# An antibody Fv against a DUF2218 domain-containing protein

The starting design is an antibody Fv that sits across helices and strands of a DUF2218 domain-containing protein. CDR-H1 and CDR-H2 hydrogen-bond to a strand, CDR-H3 lies between loops and helices, and the light chain covers the neighbouring helical surface.

Target sequence: MSSQFQALYQSQATLHSEHVVKYLVTLCRHFARKVPATWDETQGQIEFPVGVTTLTVCEKNQTLTFVCQGDREQNVAAQRAVIDSHIDMFSRRESIALEWQATSLA

Starting design: VH: QVQLVQSGAEVKKPGASVKVSCKASGYTFTSQSINWMRQAPGQGLEWMGWIASSADQSTYADKFQGRVTFTLDTSISTAYMELSRLRSDDTAVYYCARPTQENPFLWALAIWGQGTLVTVSS VL: DVVMTQSPLSLPVTLGQPASISCRSSQSLVDELGDNYLHWYLQKPGQSPQLLIYEASNRASGVPDRFSGSGSGTDFTLKISRVEAEDVGVYYCMQNFEKPWTFGQGTKLEIK

This is the structural model for those sequences.
């Protein structure tokens, strides 16, 4: 059970693509070399040094949703920067730029 | 900046177990994953595995599978490594380490504990 | 397991002269994005390892610019342009491309 003394900030973005399962698996596999990560074809979790990002596929809507969480706004922003950099590289056939919701308290 | 402070040196007999602690101190401890390494006297470094903040997502190097257990007490920001059925060739300095949170693109192990000498002798 | 082979294992150097350490891996450490999962550490006498170079060529914070890393794939080099007394210790390369993560056997740098 997590500590109730930690403020938890989050930011979310959703992308639409027929390739969302591929993006989830490719991203999680890539980061699993460096940091703890678990995934299947519908859900993923990456534990960055600065916080935790979860990934969720909805196949019906062809969406992949990212939720970045951290104990500070700067740690959420850091995760967004890492995700943005990698999704851009892995989606070169599609011009995907994530639009993140404003960071808020979870 | 986060510092990792380990428990003190231990002397054990073959067949015993040892539990080494690694406490994060300093500023803020947002991710609690920890890597464990060891270094036998006069020899190189060996990665033992890591523990994620998600309680059941430890990874152990095959060599240590079945003898090592990593645990984490998130309430006091402390990771533990317990090695059982000790042998004389388990004599080593044991280190905990983690990536820094100061650079989100630096994932190499930048922050190391001071090390814990475990001596196994009959 | 990925085997990391360093050379030389012992490196006596005169103060102020350059030094070069080679690290070779048994398989490629470069990923599909061109990133090399190879890092260099210095362990000074009686100390924990300290990160010098990450991802083959990036200096860690606070590391003097006389240290540089180069290479890609399977062959990597750490260079010190002018060795200083504080550079004494054992240098390790380390890969985190494939588990288990592995280190080279170390290069002991000593002042002649």
């Amino acid at each position: 059970m997590s500590s109730q003394f930690q403020a938890l900030y989050q930011s979310q973005a959703t992308l639409h693509s027929e390739h969302v399962v591929k993006y989830l698996v490719t991203l999680c596999r890539h980061f699993a070399r460096k940091v703890p990560a678990t995934w299947d074809e519908t859900q993923g979790q990456i534990e960055f040094p600065v916080g935790v990002t979860t990934l969720t596929v909805c196949e019906k809507n062809q969406t992949l949703t990212f939720v970045c969480q951290g104990d500070r706004e700067q740690n959420v922003a850091a995760q967004r920067a890492v995700i943005d950099s990698h999704i851009d590289m892995f989606s070169r056939r599609e011009s995907i730029a994530l639009e993140w919701q404003a960071t808020s308290l979870a | 900046q986060v510092q990792l402070v380990q428990s003190g040196a231990e002397v054990k007999k073959p067949g015993a177990s040892v539990k080494v602690s690694c406490k994060a101190s300093g500023y803020t401890f947002t991710s609690q994953s920890i890597n464990w390494m060891r270094q036998a006297p006069g020899q190189g470094l060996e990665w033992m595995g890591w523990i994620a903040s998600s309680a059941d997502q430890s990874t152990y190097a095959d060599k240590f599978q079945g003898r090592v257990t990593f645990t984490l007490d998130t309430s006091i920001s402390t990771a533990y490594m317990e090695l059982s059925r000790l042998r004389s060739d388990d004599t080593a300095v044991y280190y905990c380490a983690r990536p820094t949170q100061e650079n989100p693109f630096l994932w190499a192990l930048a922050i190391w504990g001071q090390g814990t000498l475990v001596t196994v002798s009959s | 397991d990925v085997v990391m082979t360093q050379s030389p294992l012992s490196l006596p150097v005169t103060l102020g002269q350059p030094a070069s350490i080679s690290c070779r891996s048994s398989q490629s450490l470069v990923d599909e994005l061109g990133d090399n999962y190879l890092h260099w550490y210095l362990q000074k006498p009686g100390q924990s390892p300290q990160l010098l170079i990450y991802e083959a060529s990036n200096r860690a914070s606070g590391v003097p610019d006389r240290f540089s890393g180069s290479g890609s794939g399977t062959d990597f080099t750490l260079k010190i342009s002018r060795v200083e007394a504080e550079d004494v210790g054992v240098y390790y390369c380390m890969q985190n491309f494939e588990k288990p993560w592995t280190f080279g056997q170390g290069t002991k740098l000593e002042i002649k």

The structures here are computed, not measured, and every effect on binding is a prediction drawn from them. Binder residues carry VH or VL and are numbered sequentially along each chain, not by an antibody scheme. Unprefixed residues belong to the target. Each candidate is made from, and compared with, the baseline, the best design so far.

## The central contact and the E47 strand

Candidate VH W107→F is predicted to bind more tightly than the baseline. In CDR-H3, the tryptophan rests against F31, K34, V35, P49 and V82. Phenylalanine gives up V82, keeps the others and reaches F48. The smaller ring may settle more easily into this largely hydrophobic patch. The mutation is carried forward.

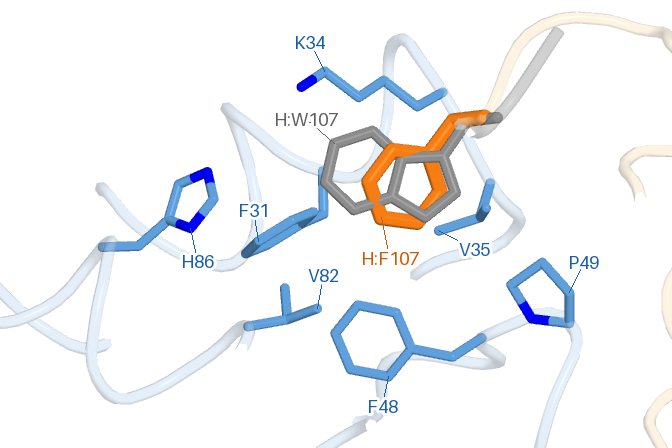
VH W107→F among F31, K34, V35, F48, P49 and V82, with the old side chain gray, the new one orange and target residues blue. The close-ups each come from a single predicted structure, whose polar contacts are dashed; the text counts only contacts that most of the models share.

VH S53→T: probably a far worse binder, as modelled. This CDR-H2 serine hydrogen-bonds to E47 through both backbone and side chain. The threonine variant has no reliable placement, so its contacts cannot be read. Threonine keeps the hydroxyl, which suggests that its extra methyl crowds the site or strains the loop. Serine stays.

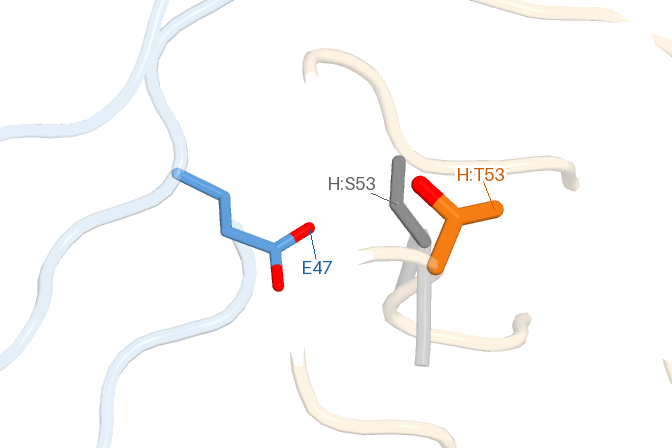
VH S53→T beside target E47.

## The helical face and the surface around P36

The VL L33→F mutation leaves predicted affinity about where it was. The CDR-L1 leucine lies against H30, M89 and F90, and phenylalanine meets the same residues. Elsewhere, VH Q101 gains contact with P49. The patch seems to accept either hydrophobic side chain without rewarding extra bulk, and the baseline is unchanged.

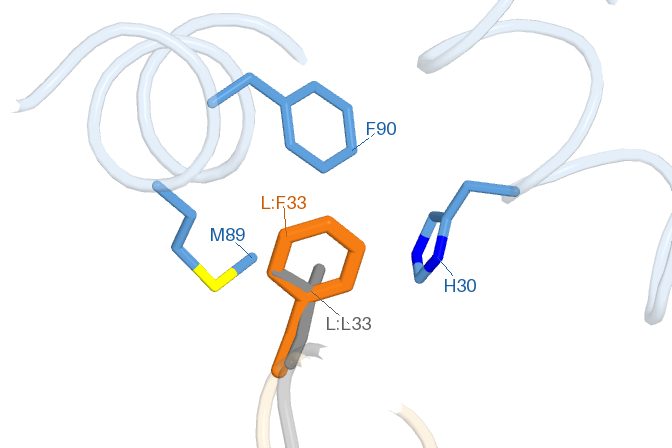
VL L33→F with target H30, M89 and F90.

Candidate VH P104→N is expected to bind far more loosely than the baseline. Proline touches A78 from CDR-H3, while the asparagine variant cannot be positioned with confidence. Proline restricts its backbone, so a flexible polar replacement may cost both a nonpolar contact and the shape of the loop. Proline is retained.

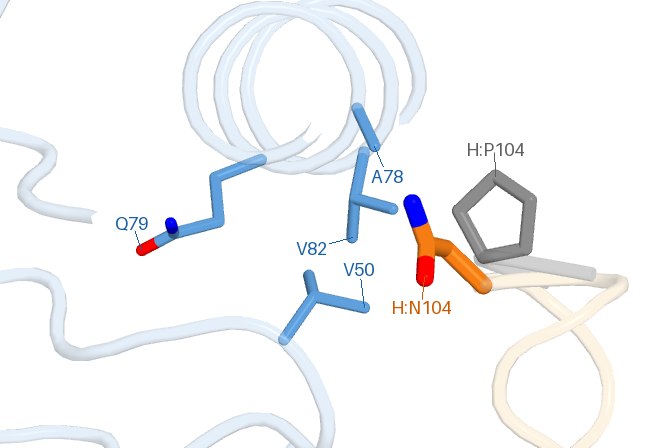
VH P104→N near target V50, A78, Q79 and V82.

VH W50→F: a much poorer binder, by prediction. The CDR-H2 tryptophan spans K34, V35 and P36, and no dependable complex emerges with phenylalanine. Aromatic character alone appears insufficient, and this stretch may need the breadth of the indole ring. The mutation is dropped.

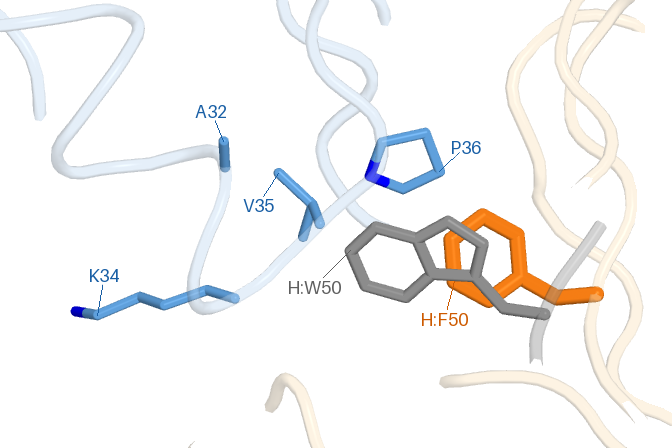
VH W50→F with target A32, K34, V35 and P36.

The VL K99→F mutation lowers predicted affinity. The CDR-L3 lysine donates a hydrogen bond to the backbone of A32, whereas phenylalanine only grazes that residue. The ring has no donor and apparently finds too little packing to compensate. Lysine stays.

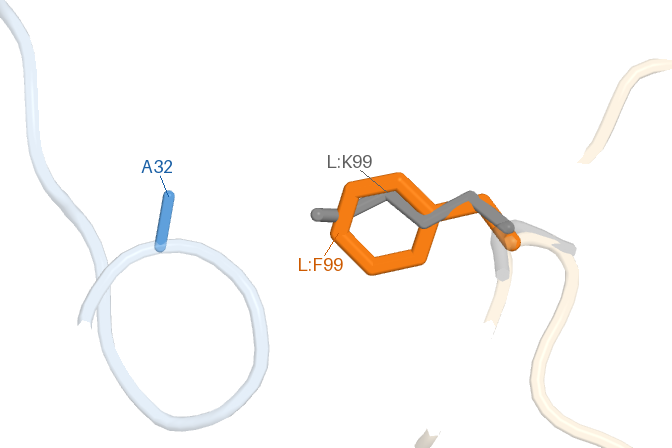
VL K99→F beside target A32.

Candidate VH T100→V is computed to bind far more weakly than the baseline. This CDR-H3 threonine only brushes P49, and the valine variant's placement is uncertain, so target contacts do not explain the loss. The side chains are similar in shape, which hints that the hydroxyl supports the loop itself. Threonine is kept.

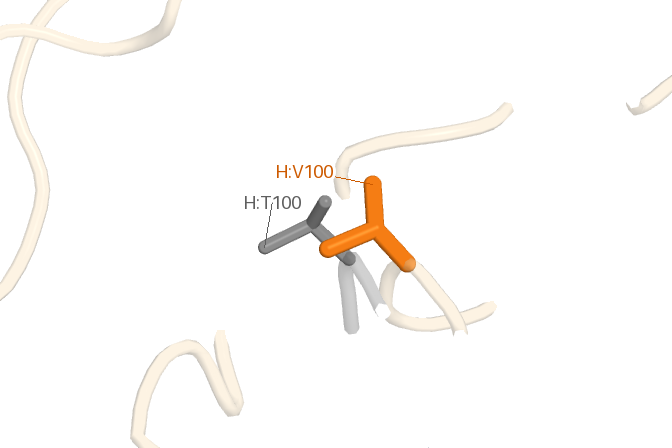
VH T100→V, with no target residue close enough to be drawn.

VH W50→I: probably a far worse binder in the model. Isoleucine keeps P36 but loses the tryptophan's contacts with K34 and V35. The light chain's contacts also shift: VL L33 trades F90 for H86, VL K99 loses its bond to A32, and VL D35 gains a salt bridge with K34. Both smaller replacements fare badly, consistent with a need for a broad, flat side chain. Tryptophan remains.

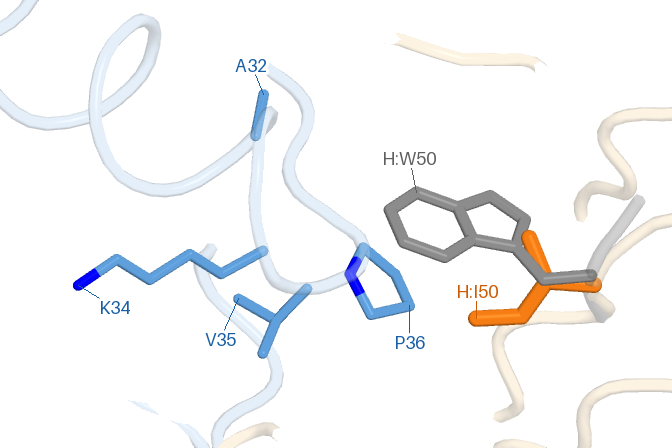
VH W50→I with target A32, K34, V35 and P36.

## The light chain around R33

The VL F97→D mutation makes little difference to predicted affinity. In CDR-L3, phenylalanine lies along R33 and hydrogen-bonds to it through its own backbone. Aspartate replaces these contacts with a salt bridge. VL D31 also pairs with R33, VL D35 pairs with K34, and VH S31 bonds to the backbone of P49. Charge pairing may simply offset the lost packing and the cost of shedding water. The baseline stands.

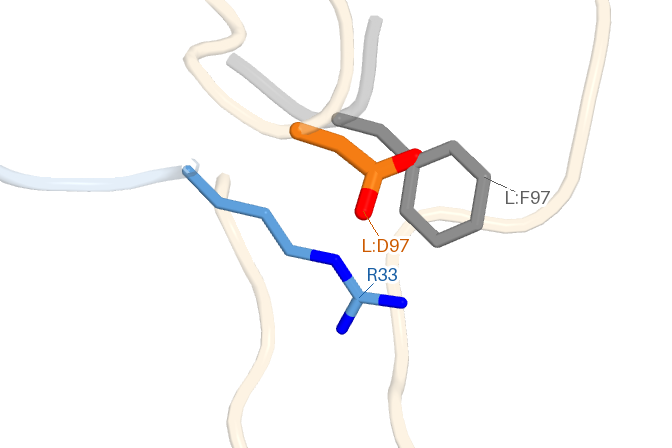
VL F97→D beside target R33.

Candidate VL D31→I is predicted to bind far less tightly than the baseline. The CDR-L1 aspartate is in marginal contact with H30 and R33, and isoleucine makes no lasting target contact. VL D35 gains a salt bridge with K34, while VH S33 loses a hydrogen bond to E47. The aspartate may shape its loop or complement the nearby positive charge, though its direct contacts do not account for so large an effect. It stays.

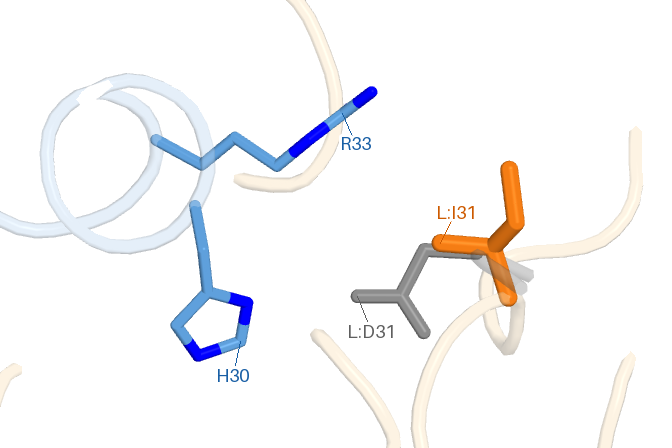
VL D31→I near target H30 and R33.

## CDR-H1 and CDR-H2 along the strands

VH Q57→E: probably a better binder, as computed. In the current baseline this CDR-H2 glutamine only skims T38, and so does glutamate. The contact gained lies elsewhere, between VL W101 and K34. Local contacts do not explain the improvement, although an indirect effect of the added charge is possible. This candidate becomes the baseline, with VH F107 still in place.

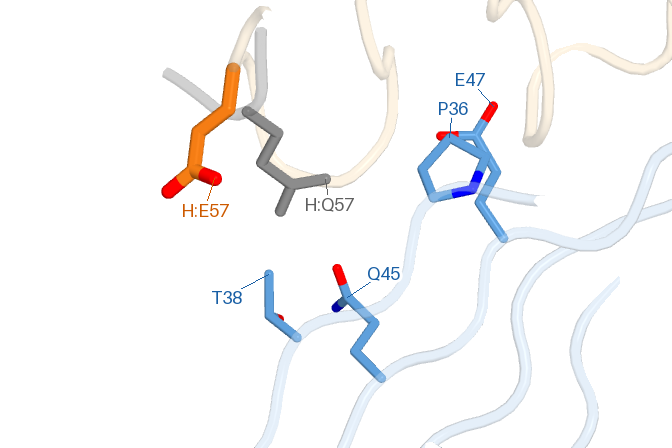
VH Q57→E near target P36, T38, Q45 and E47.

On this new baseline, VH S53→T sharply reduces predicted affinity. Serine still holds E47 through backbone and side chain, and threonine again yields no trustworthy arrangement. The repeat supports the inference that this turn tolerates a branched side chain poorly. Serine is retained.

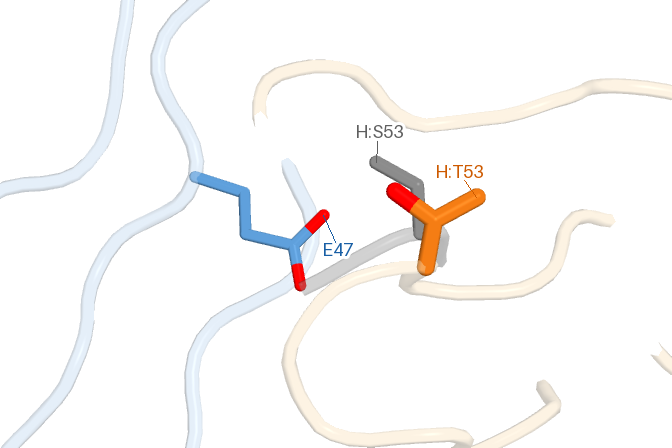
VH S53→T next to target E47.

Candidate VH Q32→G is expected to bind more tightly than the baseline. This CDR-H1 position bonds to E47 through its backbone, which glycine does too. Nearby, VH S31 exchanges a hydrogen bond to E47 for one to the backbone of G51. VH S33 loses its backbone bond to E47 and gains packing against P36, and VH F29 leaves Q6. Glycine's small size and flexibility may let the loop resettle against the strand. The mutation joins the baseline.

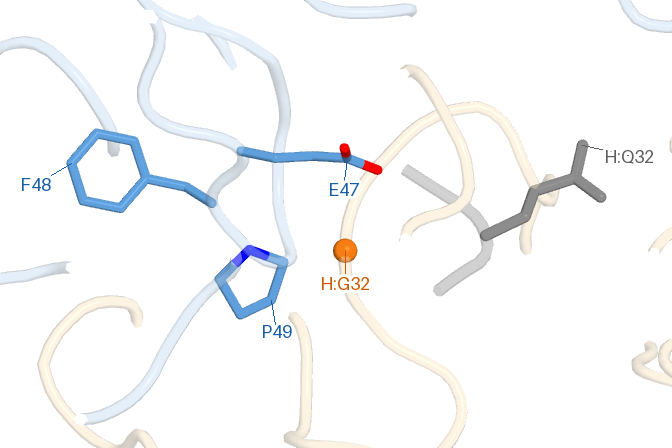
VH Q32→G with target E47, F48 and P49, the old binder laid onto the new pose.

## The heavy chain at V82, P49 and T38

VH F105→Y: modelled as a far worse binder. The CDR-H3 phenylalanine covers A81, V82 and S85 on a helix, but tyrosine retains only V82. VH Q101 picks up P49. The added hydroxyl may be hard to accommodate against this mostly nonpolar surface, displacing the ring. Phenylalanine stays.

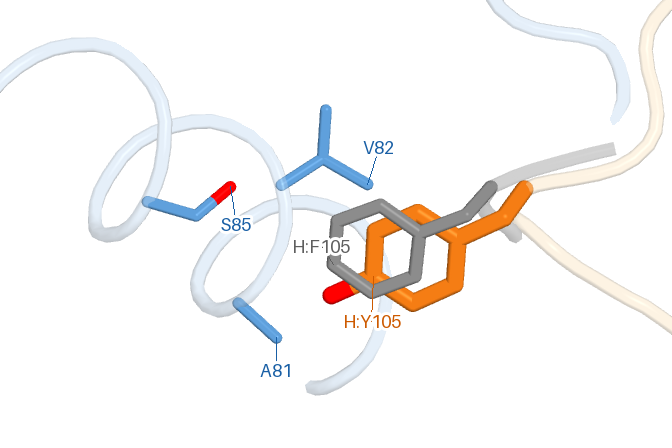
VH F105→Y with target A81, V82 and S85.

The VH P99→L mutation leaves computed affinity essentially unchanged. Both side chains contact P49 from CDR-H3. VH Q101 gains packing there, while VH F107 loses its own and VH R98 loses its hydrogen bond to the P49 backbone. These changes seem to balance, and the mutation is not carried forward.

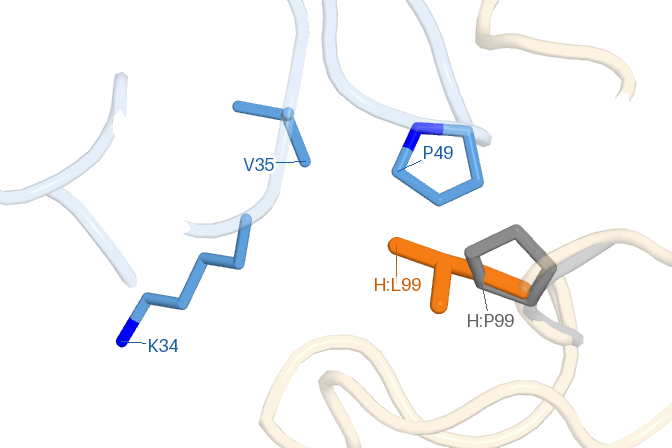
VH P99→L near target K34, V35 and P49.

Candidate VH A55→Y is predicted to bind on par with the baseline. The CDR-H2 alanine offers a backbone hydrogen bond to E47, whereas tyrosine leans on P36 and T38 instead. New packing plausibly makes up for the lost bond without exceeding it. Alanine remains.

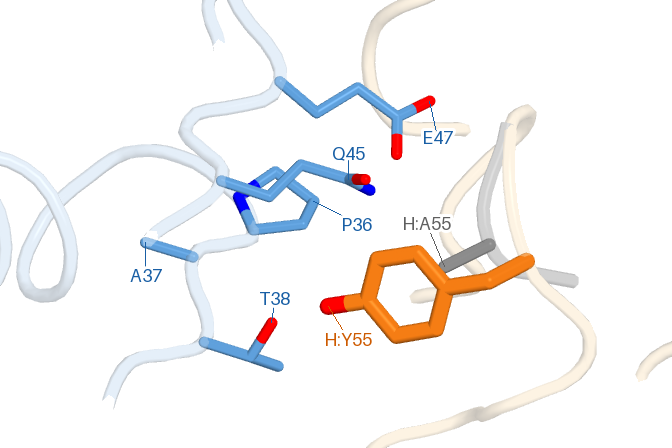
VH A55→Y with target P36, A37, T38, Q45 and E47.

## The whole interface

The best design is VH W107→F + VH Q57→E + VH Q32→G. It is predicted to bind far better than the starting design, and its interface is modelled with confidence.

Final design: VH: QVQLVQSGAEVKKPGASVKVSCKASGYTFTSGSINWMRQAPGQGLEWMGWIASSADESTYADKFQGRVTFTLDTSISTAYMELSRLRSDDTAVYYCARPTQENPFLFALAIWGQGTLVTVSS VL: DVVMTQSPLSLPVTLGQPASISCRSSQSLVDELGDNYLHWYLQKPGQSPQLLIYEASNRASGVPDRFSGSGSGTDFTLKISRVEAEDVGVYYCMQNFEKPWTFGQGTKLEIK

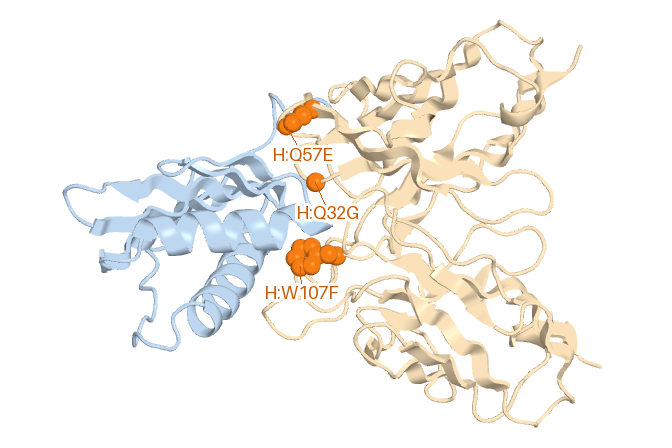
The final complex, with the target pale blue, the binder pale orange and the side chains that differ from the start as orange spheres.

The predictions favor a nonpolar centre with a particular ring at each site: phenylalanine at VH 107 against F31, V35, F48 and P49, tryptophan at VH 50 across K34 to P36, and phenylalanine at VH 105 on the helix. Around E47 they favor small residues that present backbone hydrogen bonds, notably VH G32 and VH S53. They also prefer VL K99 as a donor to the A32 backbone, VH P104 beside A78 and, for less evident reasons, VH E57, VH T100 and VL D31.

The changes to avoid, on these predictions, are shrinking VH W50, branching VH S53, adding a hydroxyl to VH F105, replacing VH P104 with asparagine, and making VH T100, VL D31 or VL K99 hydrophobic. Extra bulk at VL 33, VH 99 or VH 55, or a salt bridge from VL 97, is tolerated but brings no expected gain.